Mutating a minibinder against a YbaK domain protein

Target sequence: MSTQKIKDLKLEDYLNKHKISYTLYNHPAVFTVAESDKITKHIPGLRIKNLFLKSDSGKYYLVCLNGHKRLDLKLLKSKLNEKKIHFASPEELKEELNLTPGSVSMLGMINSIKTHLIVDEEVWSSKLIGLHPNINTATLTLENSQLKKFCKSLDKSFEVINLE

Starting binder, 91 residues: SSMEPTKREEELFEKLYNKVVELLEKEDPEIAERLKEKVKKYGLSSAAGLYVVIQKVVAETNMSKELKKKVKEVFEELPELEEIAIEKTPY

Predicted structure:
Amino acid sequence: MSTQKIKDLKLEDYLNKHKISYTLYNHPAVFTVAESDKITKHIPGLRIKNLFLKSDSGKYYLVCLNGHKRLDLKLLKSKLNEKKIHFASPEELKEELNLTPGSVSMLGMINSIKTHLIVDEEVWSSKLIGLHPNINTATLTLENSQLKKFCKSLDKSFEVINLE
Amino acid sequence: SSMEPTKREEELFEKLYNKVVELLEKEDPEIAERLKEKVKKYGLSSAAGLYVVIQKVVAETNMSKELKKKVKEVFEELPELEEIAIEKTPY
């Protein structure tokens, strides 16, 4: 654990450049929240899910919320003034965030071309969060100050929304 | 927990698995074998997990554009699949 490195070198360089502190935990691959609950139960912090979505208007959204919360798509569409939202394709995910399905993370925003970052208020106010460092065999934890530092370091605006 | 698969989601898993494996065995058996191996390796039993792994196989293999379209059509035949995946996966 203490000798482990973030495998995404661009992400590691970015976090170091911006002086963002984190703790890294390696684990077997996880593909669902239920699997994560079992495999990563020893890892502290609010586990978040990161959903890469596309609207019929052609906009991309990365929506980050508590992993155990059901995303209310009707509420999300209303808050974003969008008529239809669905998963973007694996090709679009790779092009926009340089990620593959199963490993989507807020931290992929370092690669964003035009993706809009949406952070649920619960995540924004959490003392500690856990998310993938762009690979689903690890979890990175960030204290609140580091989460905010990361979001503010992005060239693109982000939005904090109440998805309750 | 509300994140565990329901009975309906388990039924959806079987439908999704059978449809996609049947399609892949016909069109590209090597990819079909890769999917079956991943399902076994990860012990997948939920439609949400299977959806993510199928999409990962789509991204990781040289699946033809035509076959990708057929896989998407299978997803469209199962209209609740995407909503369940949005709810149940960290994606």
């Amino acid at each position: 654990m203490s000798t482990q490195k973030i495998k995404d070198l661009k992400l590691e360089d970015y976090l170091n450049k911006h002086k963002i502190s984190y703790t890294l935990y390696n684990h077997p691959a996880v593909f669902t929240v239920a699997e994560s609950d079992k495999i990563t139960k020893h890892i502290p912090g609010l586990r978040i899910k990161n959903l890469f979505l596309k609207s019929d208007s052609g906009k991309y959204y990365l929506v980050c919320l508590n992993g155990h919360k059901r995303l209310d798509l009707k509420l999300l569409k209303s808050k974003l003034n969008e008529k239809k939202i669905h998963f973007a394709s694996p090709e679009e995910l790779k092009e926009e965030l340089n990620l593959t399905p199963g490993s989507v993370s807020m931290l992929g925003m370092i690669n964003s071309i035009k993706t809009h970052l949406i952070v649920d208020e619960e995540v924004w106010s959490s003392k500690l969060i856990g998310l993938h460092p762009n690979i689903n065999t690890a979890t990175l934890t960030l204290e609140n100050s580091q989460l905010k530092k990361f979001c503010k370091s992005l060239d693109k605006s982000f939005e904090v929304i109440n998805l309750e | 927990s509300s994140m565990e698969p329901t009975k309906r989601e388990e039924e959806l898993f079987e439908k999704l698995y059978n449809k996609v494996v049947e399609l892949l065995e016909k069109e590209d058996p090597e990819i079909a074998e890769r999917l079956k191996e991943k399902v076994k390796k990860y012990g997948l039993s939920s439609a949400a997990g299977l959806y993510v792994v199928i999409q990962k196989v789509v991204a990781e293999t040289n699946m033809s554009k035509e076959l990708k379209k057929k896989v998407k059509e299978v997803f469209e035949e199962l209209p609740e699949l995407e909503e369940i995946a949005i709810e149940k996966t960290p994606y």

The target was a YbaK/aminoacyl-tRNA synthetase-associated domain-containing protein from Candidatus Pacearchaeota. The site centred on target strand residues Lys49, Asn50 and Phe87, with a loop and helix carrying Phe31 and Val33, a loop running from Thr100 to Val104, and outlying charges at Arg70 and Glu91. The starting binder met this surface mainly with helix 3, helix 5 and its C-terminal tail. Every structure and every effect on binding described here was computed, and none was measured. Each variant was made from, and compared with, the best design so far, called the incumbent.

1. According to the structural model, V58A and Y91Q together decreased binding. Binder Val58, in helix 3, had only grazed target Pro90 and Glu91. The binder's terminal Tyr91 had rested against target Phe87, Pro101 and Val104, with a backbone hydrogen bond to Val104. The variant could not be placed reliably, so its contacts were unknown and neither mutation could be singled out. The starting design remained the incumbent.

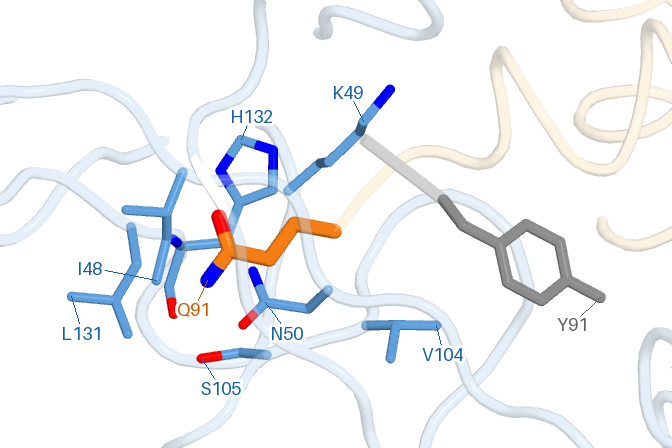
Y91Q, with the variant laid onto the earlier pose, showing the old side chain in gray, the new one in orange and target residues including Lys49, Asn50 and Val104 in blue. In every panel, a dashed line is a polar contact in that particular model; the description keeps to bonds found in a majority of the models.

2. The K68E variant was set against the incumbent, and its predicted binding was about the same. The mutation, in helix 4, replaced a salt bridge to target Glu91 with two neighbouring negative charges. However, binder Lys65 took over the bridge, which may have offset the loss, and the tail added contacts with target Val33 and Ser36. Lys68 was retained.

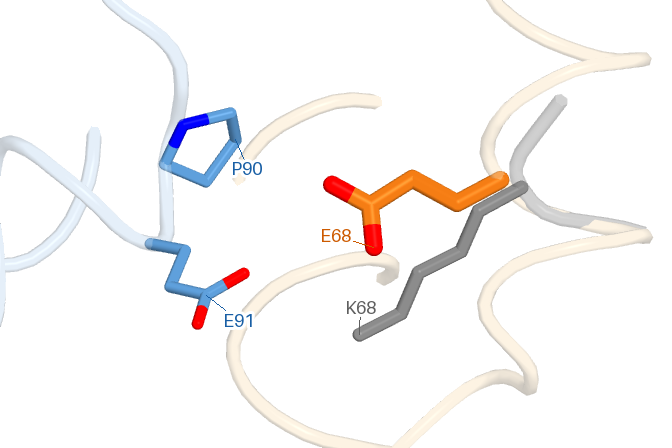
K68E beside target Pro90 and Glu91.

3. Put simply, Q55H with P90L made the binder stick far more tightly in the prediction. In helix 3, His55 lay against target Pro90 and Pro101, as the glutamine had. In the tail, Leu90 kept the backbone hydrogen bond to target Asn50 and the packing on Lys49, but exchanged Thr32 for Val33, a good nonpolar partner for leucine. Binder Glu4 gained a salt bridge to target Lys38, while binder Lys56 lost its hydrogen bond to the target's Pro101 backbone. The credit could not be divided between the mutations, and both were carried forward.

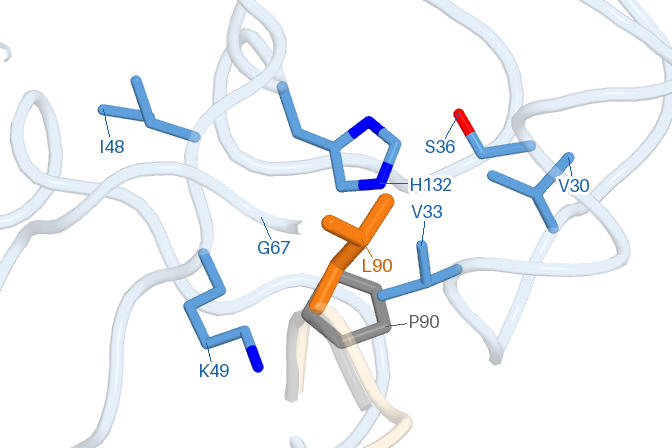
P90L among target residues including Val33, Ile48 and Lys49.

4. With Y91L, the predicted affinity fell. In the incumbent, binder Tyr91 touched target Phe87, Pro101 and Val104, and its backbone bonded to Gly102, Ser103 and Val104. Leucine kept only the Phe87 contact and the bond to Val104, and binder Ile86 lost touch with target Leu73. A shorter, branched side chain apparently could not seat the terminus as well, so the tyrosine stayed.

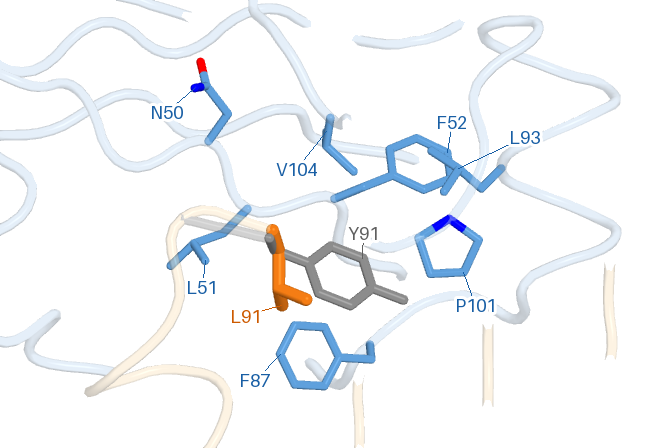
Y91L among target residues including Phe87, Pro101 and Val104.

5. Assessed next, E87D outperformed the incumbent in the model. Both acids at this helix 5 position packed against target Arg70, formed a salt bridge with it and hydrogen-bonded through their backbone to target Lys49. The unchanged contacts did not explain the gain, although the shorter aspartate may have had less flexibility to give up on binding. Asp87 joined the incumbent.

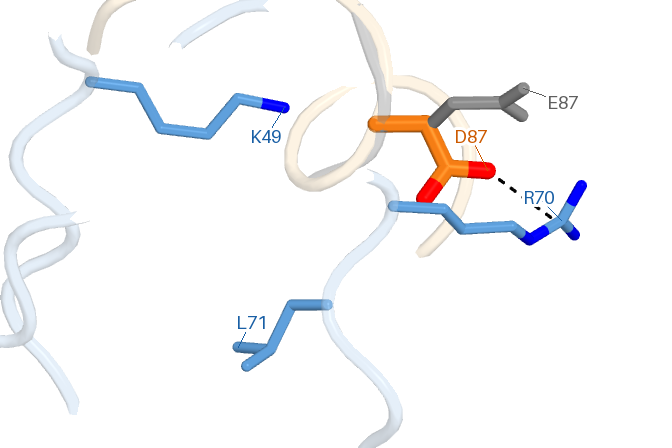
E87D with target Lys49, Arg70 and Leu71.

6. The structural model indicated that I86M increased binding. Binder Ile86, also in helix 5, had touched target Leu71 and Phe87. Methionine gave up Leu71 but reached Leu51, Leu53's neighbourhood being lined also by Leu73 and His86, both of which it touched, and it kept Phe87 and the backbone bond to Lys49. Its longer, flexible chain probably fitted this largely hydrophobic hollow better. Binder Ala59 and Tyr91 also picked up contacts with target Thr100 and Pro101, respectively. Met86 was carried forward.

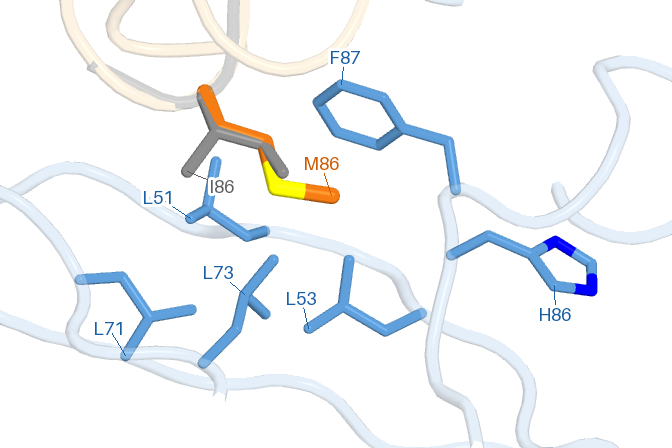
I86M among target Leu51, Leu53, Leu71, Leu73, His86 and Phe87.

7. Compared with the incumbent, the A59K variant had far inferior predicted binding. Binder Ala59, in helix 3, sat against target Thr100. Lysine kept that contact but brought its positive charge close to target Lys94, while binder Tyr42 and Val52 lost their contacts with target Ala29 and Pro101, respectively. Repulsion and added bulk could both have contributed, and a new contact between binder Tyr91 and target Leu51 did not compensate. The mutation was discarded.

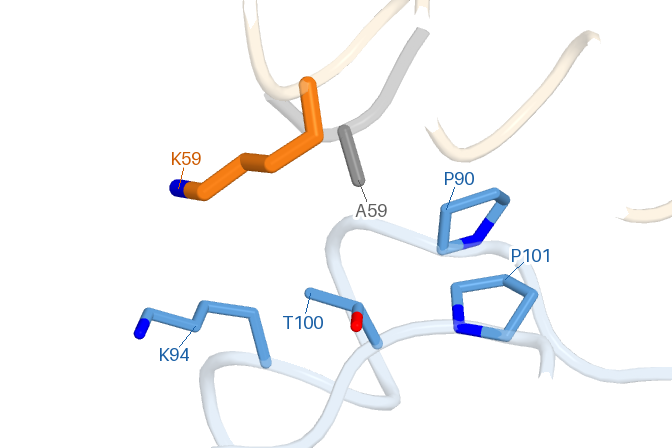
A59K near target Pro90, Lys94, Thr100 and Pro101.

8. In short, A85M loosened the binder's modelled grip. Like the alanine it replaced in helix 5, methionine lay against target Phe87. Binder Tyr51, however, lost its own contact with that ring, and binder Glu82 and Ala59 came away from target His86 and Thr100, respectively. Although new contacts formed with target Phe31, Pro101 and Gly102, the larger side chain seemed to crowd its neighbours without finding another partner. Ala85 was kept.

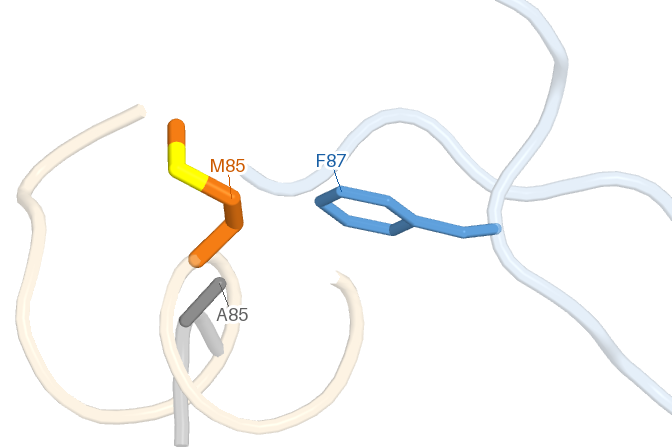
A85M against target Phe87.

9. With A59F, the computed affinity dropped. The ring extended the helix 3 alanine's contact with target Thr100 to Pro90 and Lys94, so touching more of the target was not enough. Taken with A59K, this suggested that bulk was unwelcome here and that the lysine's charge had added a further penalty. The incumbent was unchanged.

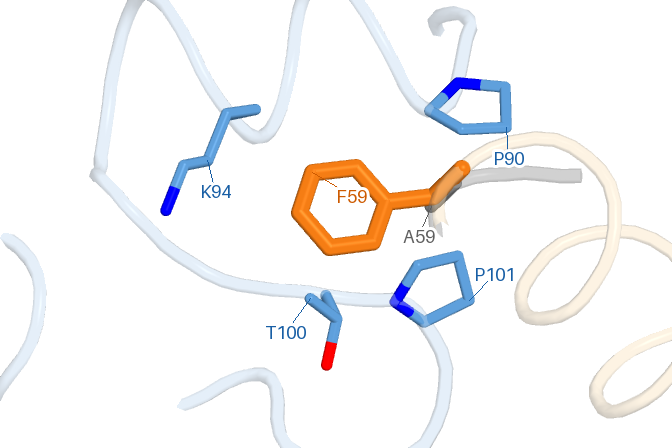
A59F near target Pro90, Lys94, Thr100 and Pro101.

10. Assessed together, A85E and Y91Q underperformed the incumbent by a wide margin in the prediction. Binder Glu85 still touched target Phe87, but set a carboxylate beside a nonpolar ring, and binder Tyr51 again lost its contact there. Binder Gln91 kept the terminal backbone bonds, lost target Pro101, and gained packing on Leu51 and a hydrogen bond to the Phe52 backbone. Either polar replacement might have carried the cost, and neither was adopted.

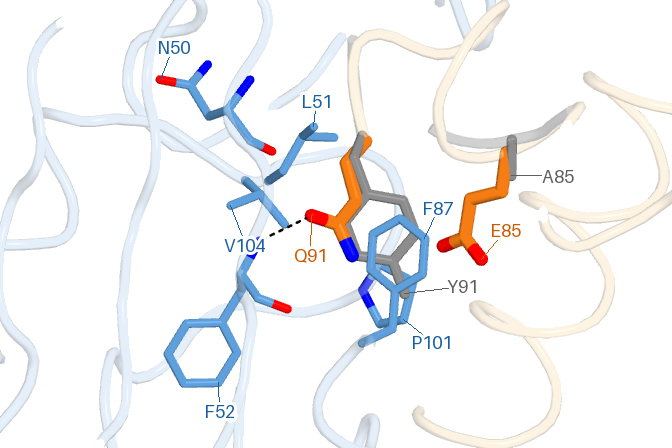
Y91Q and A85E with target residues including Leu51, Phe52, Phe87 and Pro101.

11. According to the model, V53M left binding essentially unaffected. Valine and methionine at this helix 3 position both leaned on target Phe31. Binder Leu44 gained a contact with the same ring as binder Val52 lost one, so the hydrophobic cover was apparently just redistributed. Val53 stayed.

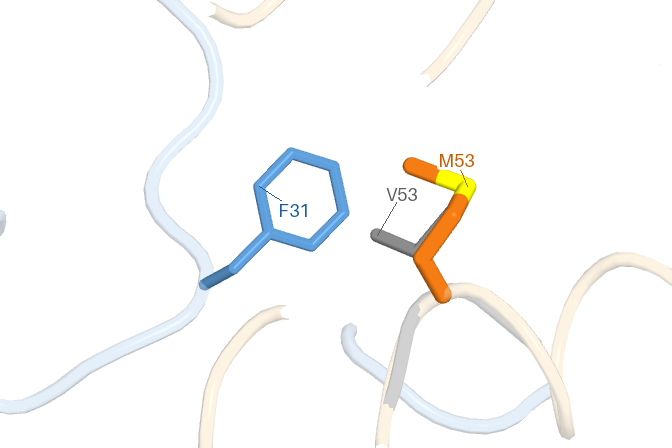
V53M against target Phe31.

12. The E83R variant was set against the incumbent and was practically indistinguishable in predicted binding. Binder Glu83, in helix 5, had hardly reached target Arg70. The new arginine packed against Arg70 and hydrogen-bonded to the backbone of target Leu71, but it also brought two positive charges together. These effects may have cancelled, and the mutation was not kept.

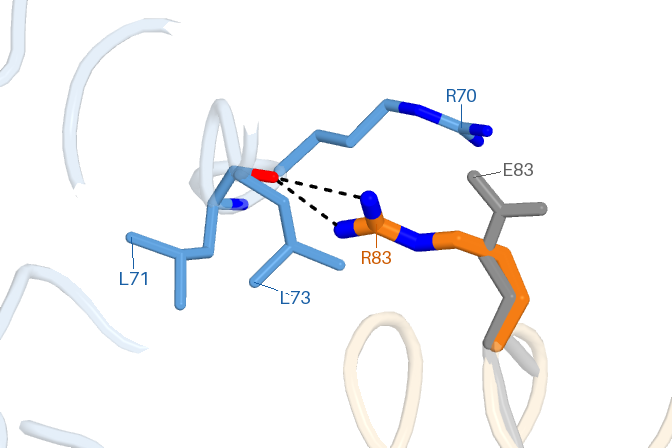
E83R near target Arg70, Leu71 and Leu73.

13. Put simply, H55V made the binder stick far less tightly in the model. Valine still touched target Pro90 and Pro101, but binder Val52 and Ala59, on the same helix, lost target Pro101 and Thr100, respectively. The salt bridge from binder Glu4 to target Lys38 also disappeared, though binder Lys56 gained a hydrogen bond to target Thr100. A flat histidine ring probably suited the prolines better than a short, branched side chain, which also favors helix formation less. His55 was retained.

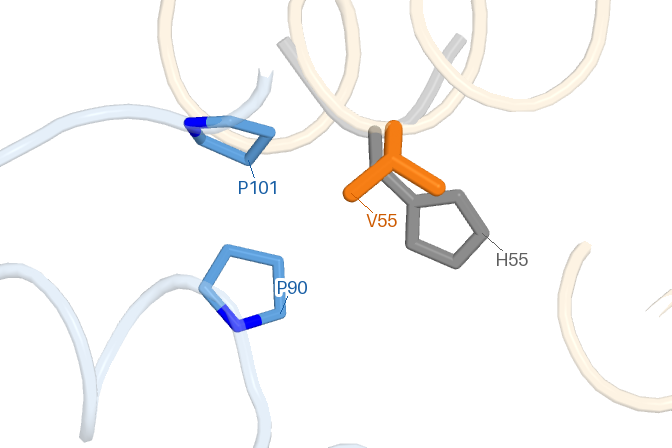
H55V beside target Pro90 and Pro101.

14. With S1D, the predicted affinity stayed about where it was. The binder's N-terminal serine had only brushed target Asp37, and the aspartate made no persistent contact with the target. This position seemed too peripheral to matter much, and the incumbent stood.

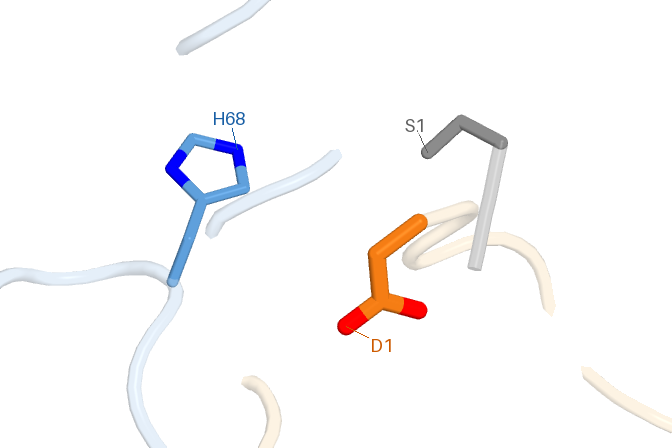
S1D near target His68, with the earlier binder laid onto the new pose.

15. Assessed as a pair, E4D and K68Y underperformed the incumbent in the prediction. The shorter Asp4, near the binder's N-terminus, no longer reached target Lys38. In helix 4, Tyr68 traded the salt bridge to target Glu91 for packing against Ser89 and Pro90. Binder Met3 also lost target Val33, Ala34 and His68. Since K68E had been tolerated earlier, the loosened N-terminus was a plausible cause, but neither mutation was tested alone. Both were dropped.

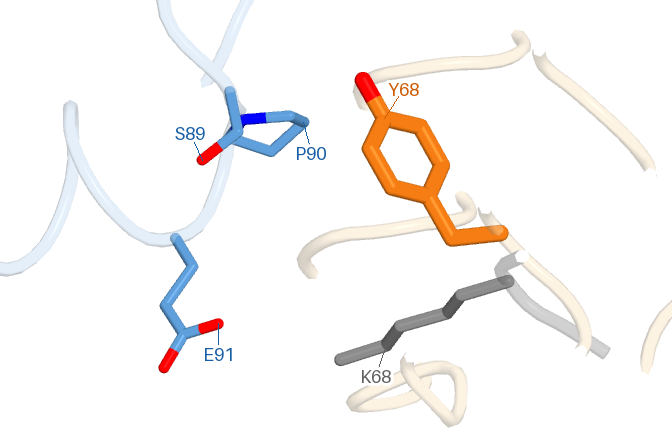
K68Y near target Ser89, Pro90 and Glu91.

16. The structural model indicated that Y91F greatly decreased binding. Phenylalanine at the binder's terminus still met target Phe87 and Pro101, but lost the packing on Val104 and the backbone bond to Ser103. Binder Val52 also lost target Pro101. The only chemical difference was the hydroxyl, which had no identified partner on the target, and the contacts did not explain why phenylalanine cost more than leucine had. Tyr91 remained.

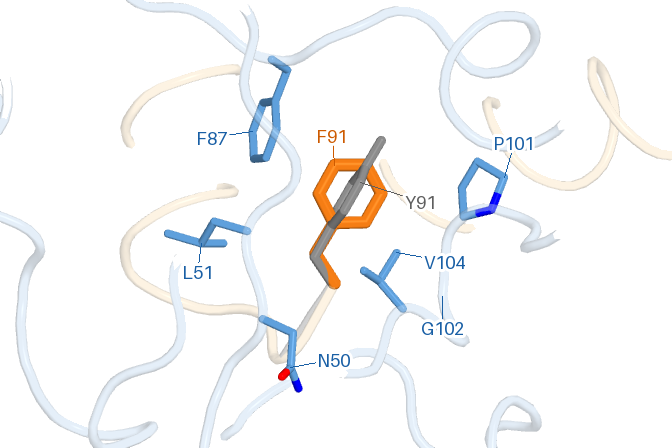
Y91F among target residues including Phe87, Pro101, Gly102 and Val104.

17. Against the incumbent, the L90V variant had inferior predicted binding. Binder Leu90 had touched target Val33, Arg47 and Lys49, with a backbone bond to Asn50. Valine kept Val33, but otherwise packed against target Phe31 and made its backbone bond there instead. Binder Met86 also lost target Leu51. The shorter side chain apparently let the tail shift away from the target strand, and Leu90 was kept.

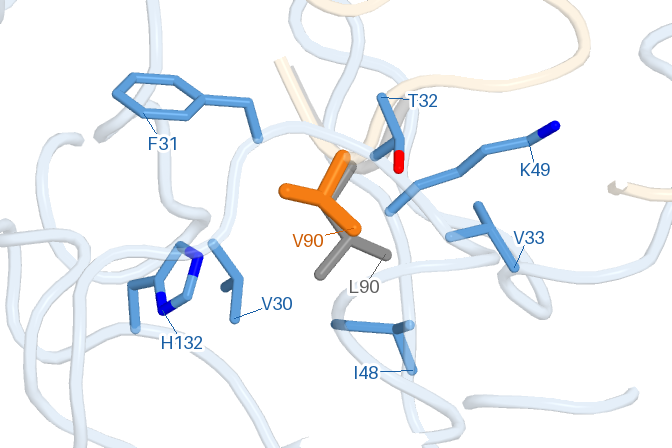
L90V among target residues including Phe31, Val33 and Lys49.

The best design overall was variant 6, which carried Q55H, I86M, E87D and P90L. It had a confidently modelled interface and was predicted to bind far better than the starting design.

Final binder: SSMEPTKREEELFEKLYNKVVELLEKEDPEIAERLKEKVKKYGLSSAAGLYVVIHKVVAETNMSKELKKKVKEVFEELPELEEIAMDKTLY

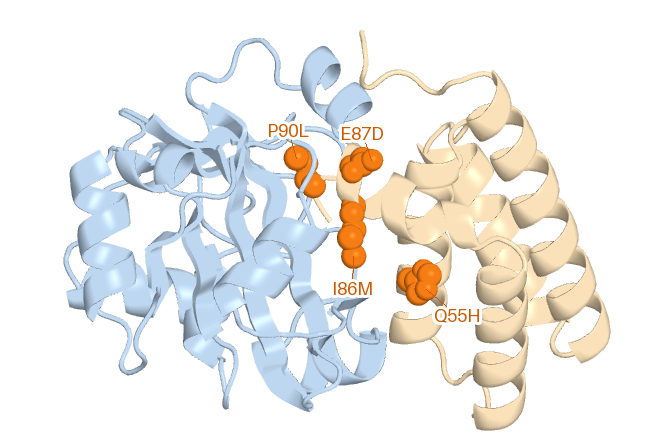
The final complex, with the target in pale blue, the binder in pale orange and the side chains that differ from the start as orange spheres.

The predictions favored a binder whose helix 5 and tail made backbone hydrogen bonds to target Val33, Lys49, Asn50 and Gly102 through Val104, with closely fitted side chains alongside. At binder position 86 they favored methionine, reaching target Leu51, Leu73, His86 and Phe87, and at 87 a short acid paired with target Arg70. Position 90 suited leucine against target Val33 and Lys49. Position 91 called specifically for tyrosine, against target Phe87, Pro101 and Val104. On helix 3, histidine at 55 suited target Pro90 and Pro101, and either nonpolar residue tried at 53 covered target Phe31.

The predictions disfavored enlarging the binder's alanines at 59 and 85, and especially placing a positive charge at 59, near target Lys94. They also disfavored valine at 55 or 90 and every replacement tried for Tyr91, even phenylalanine. Single charge changes at binder positions 1, 68 and 83 made little computed difference, so the fit of the central side chains appeared to matter more than those charges at the rim.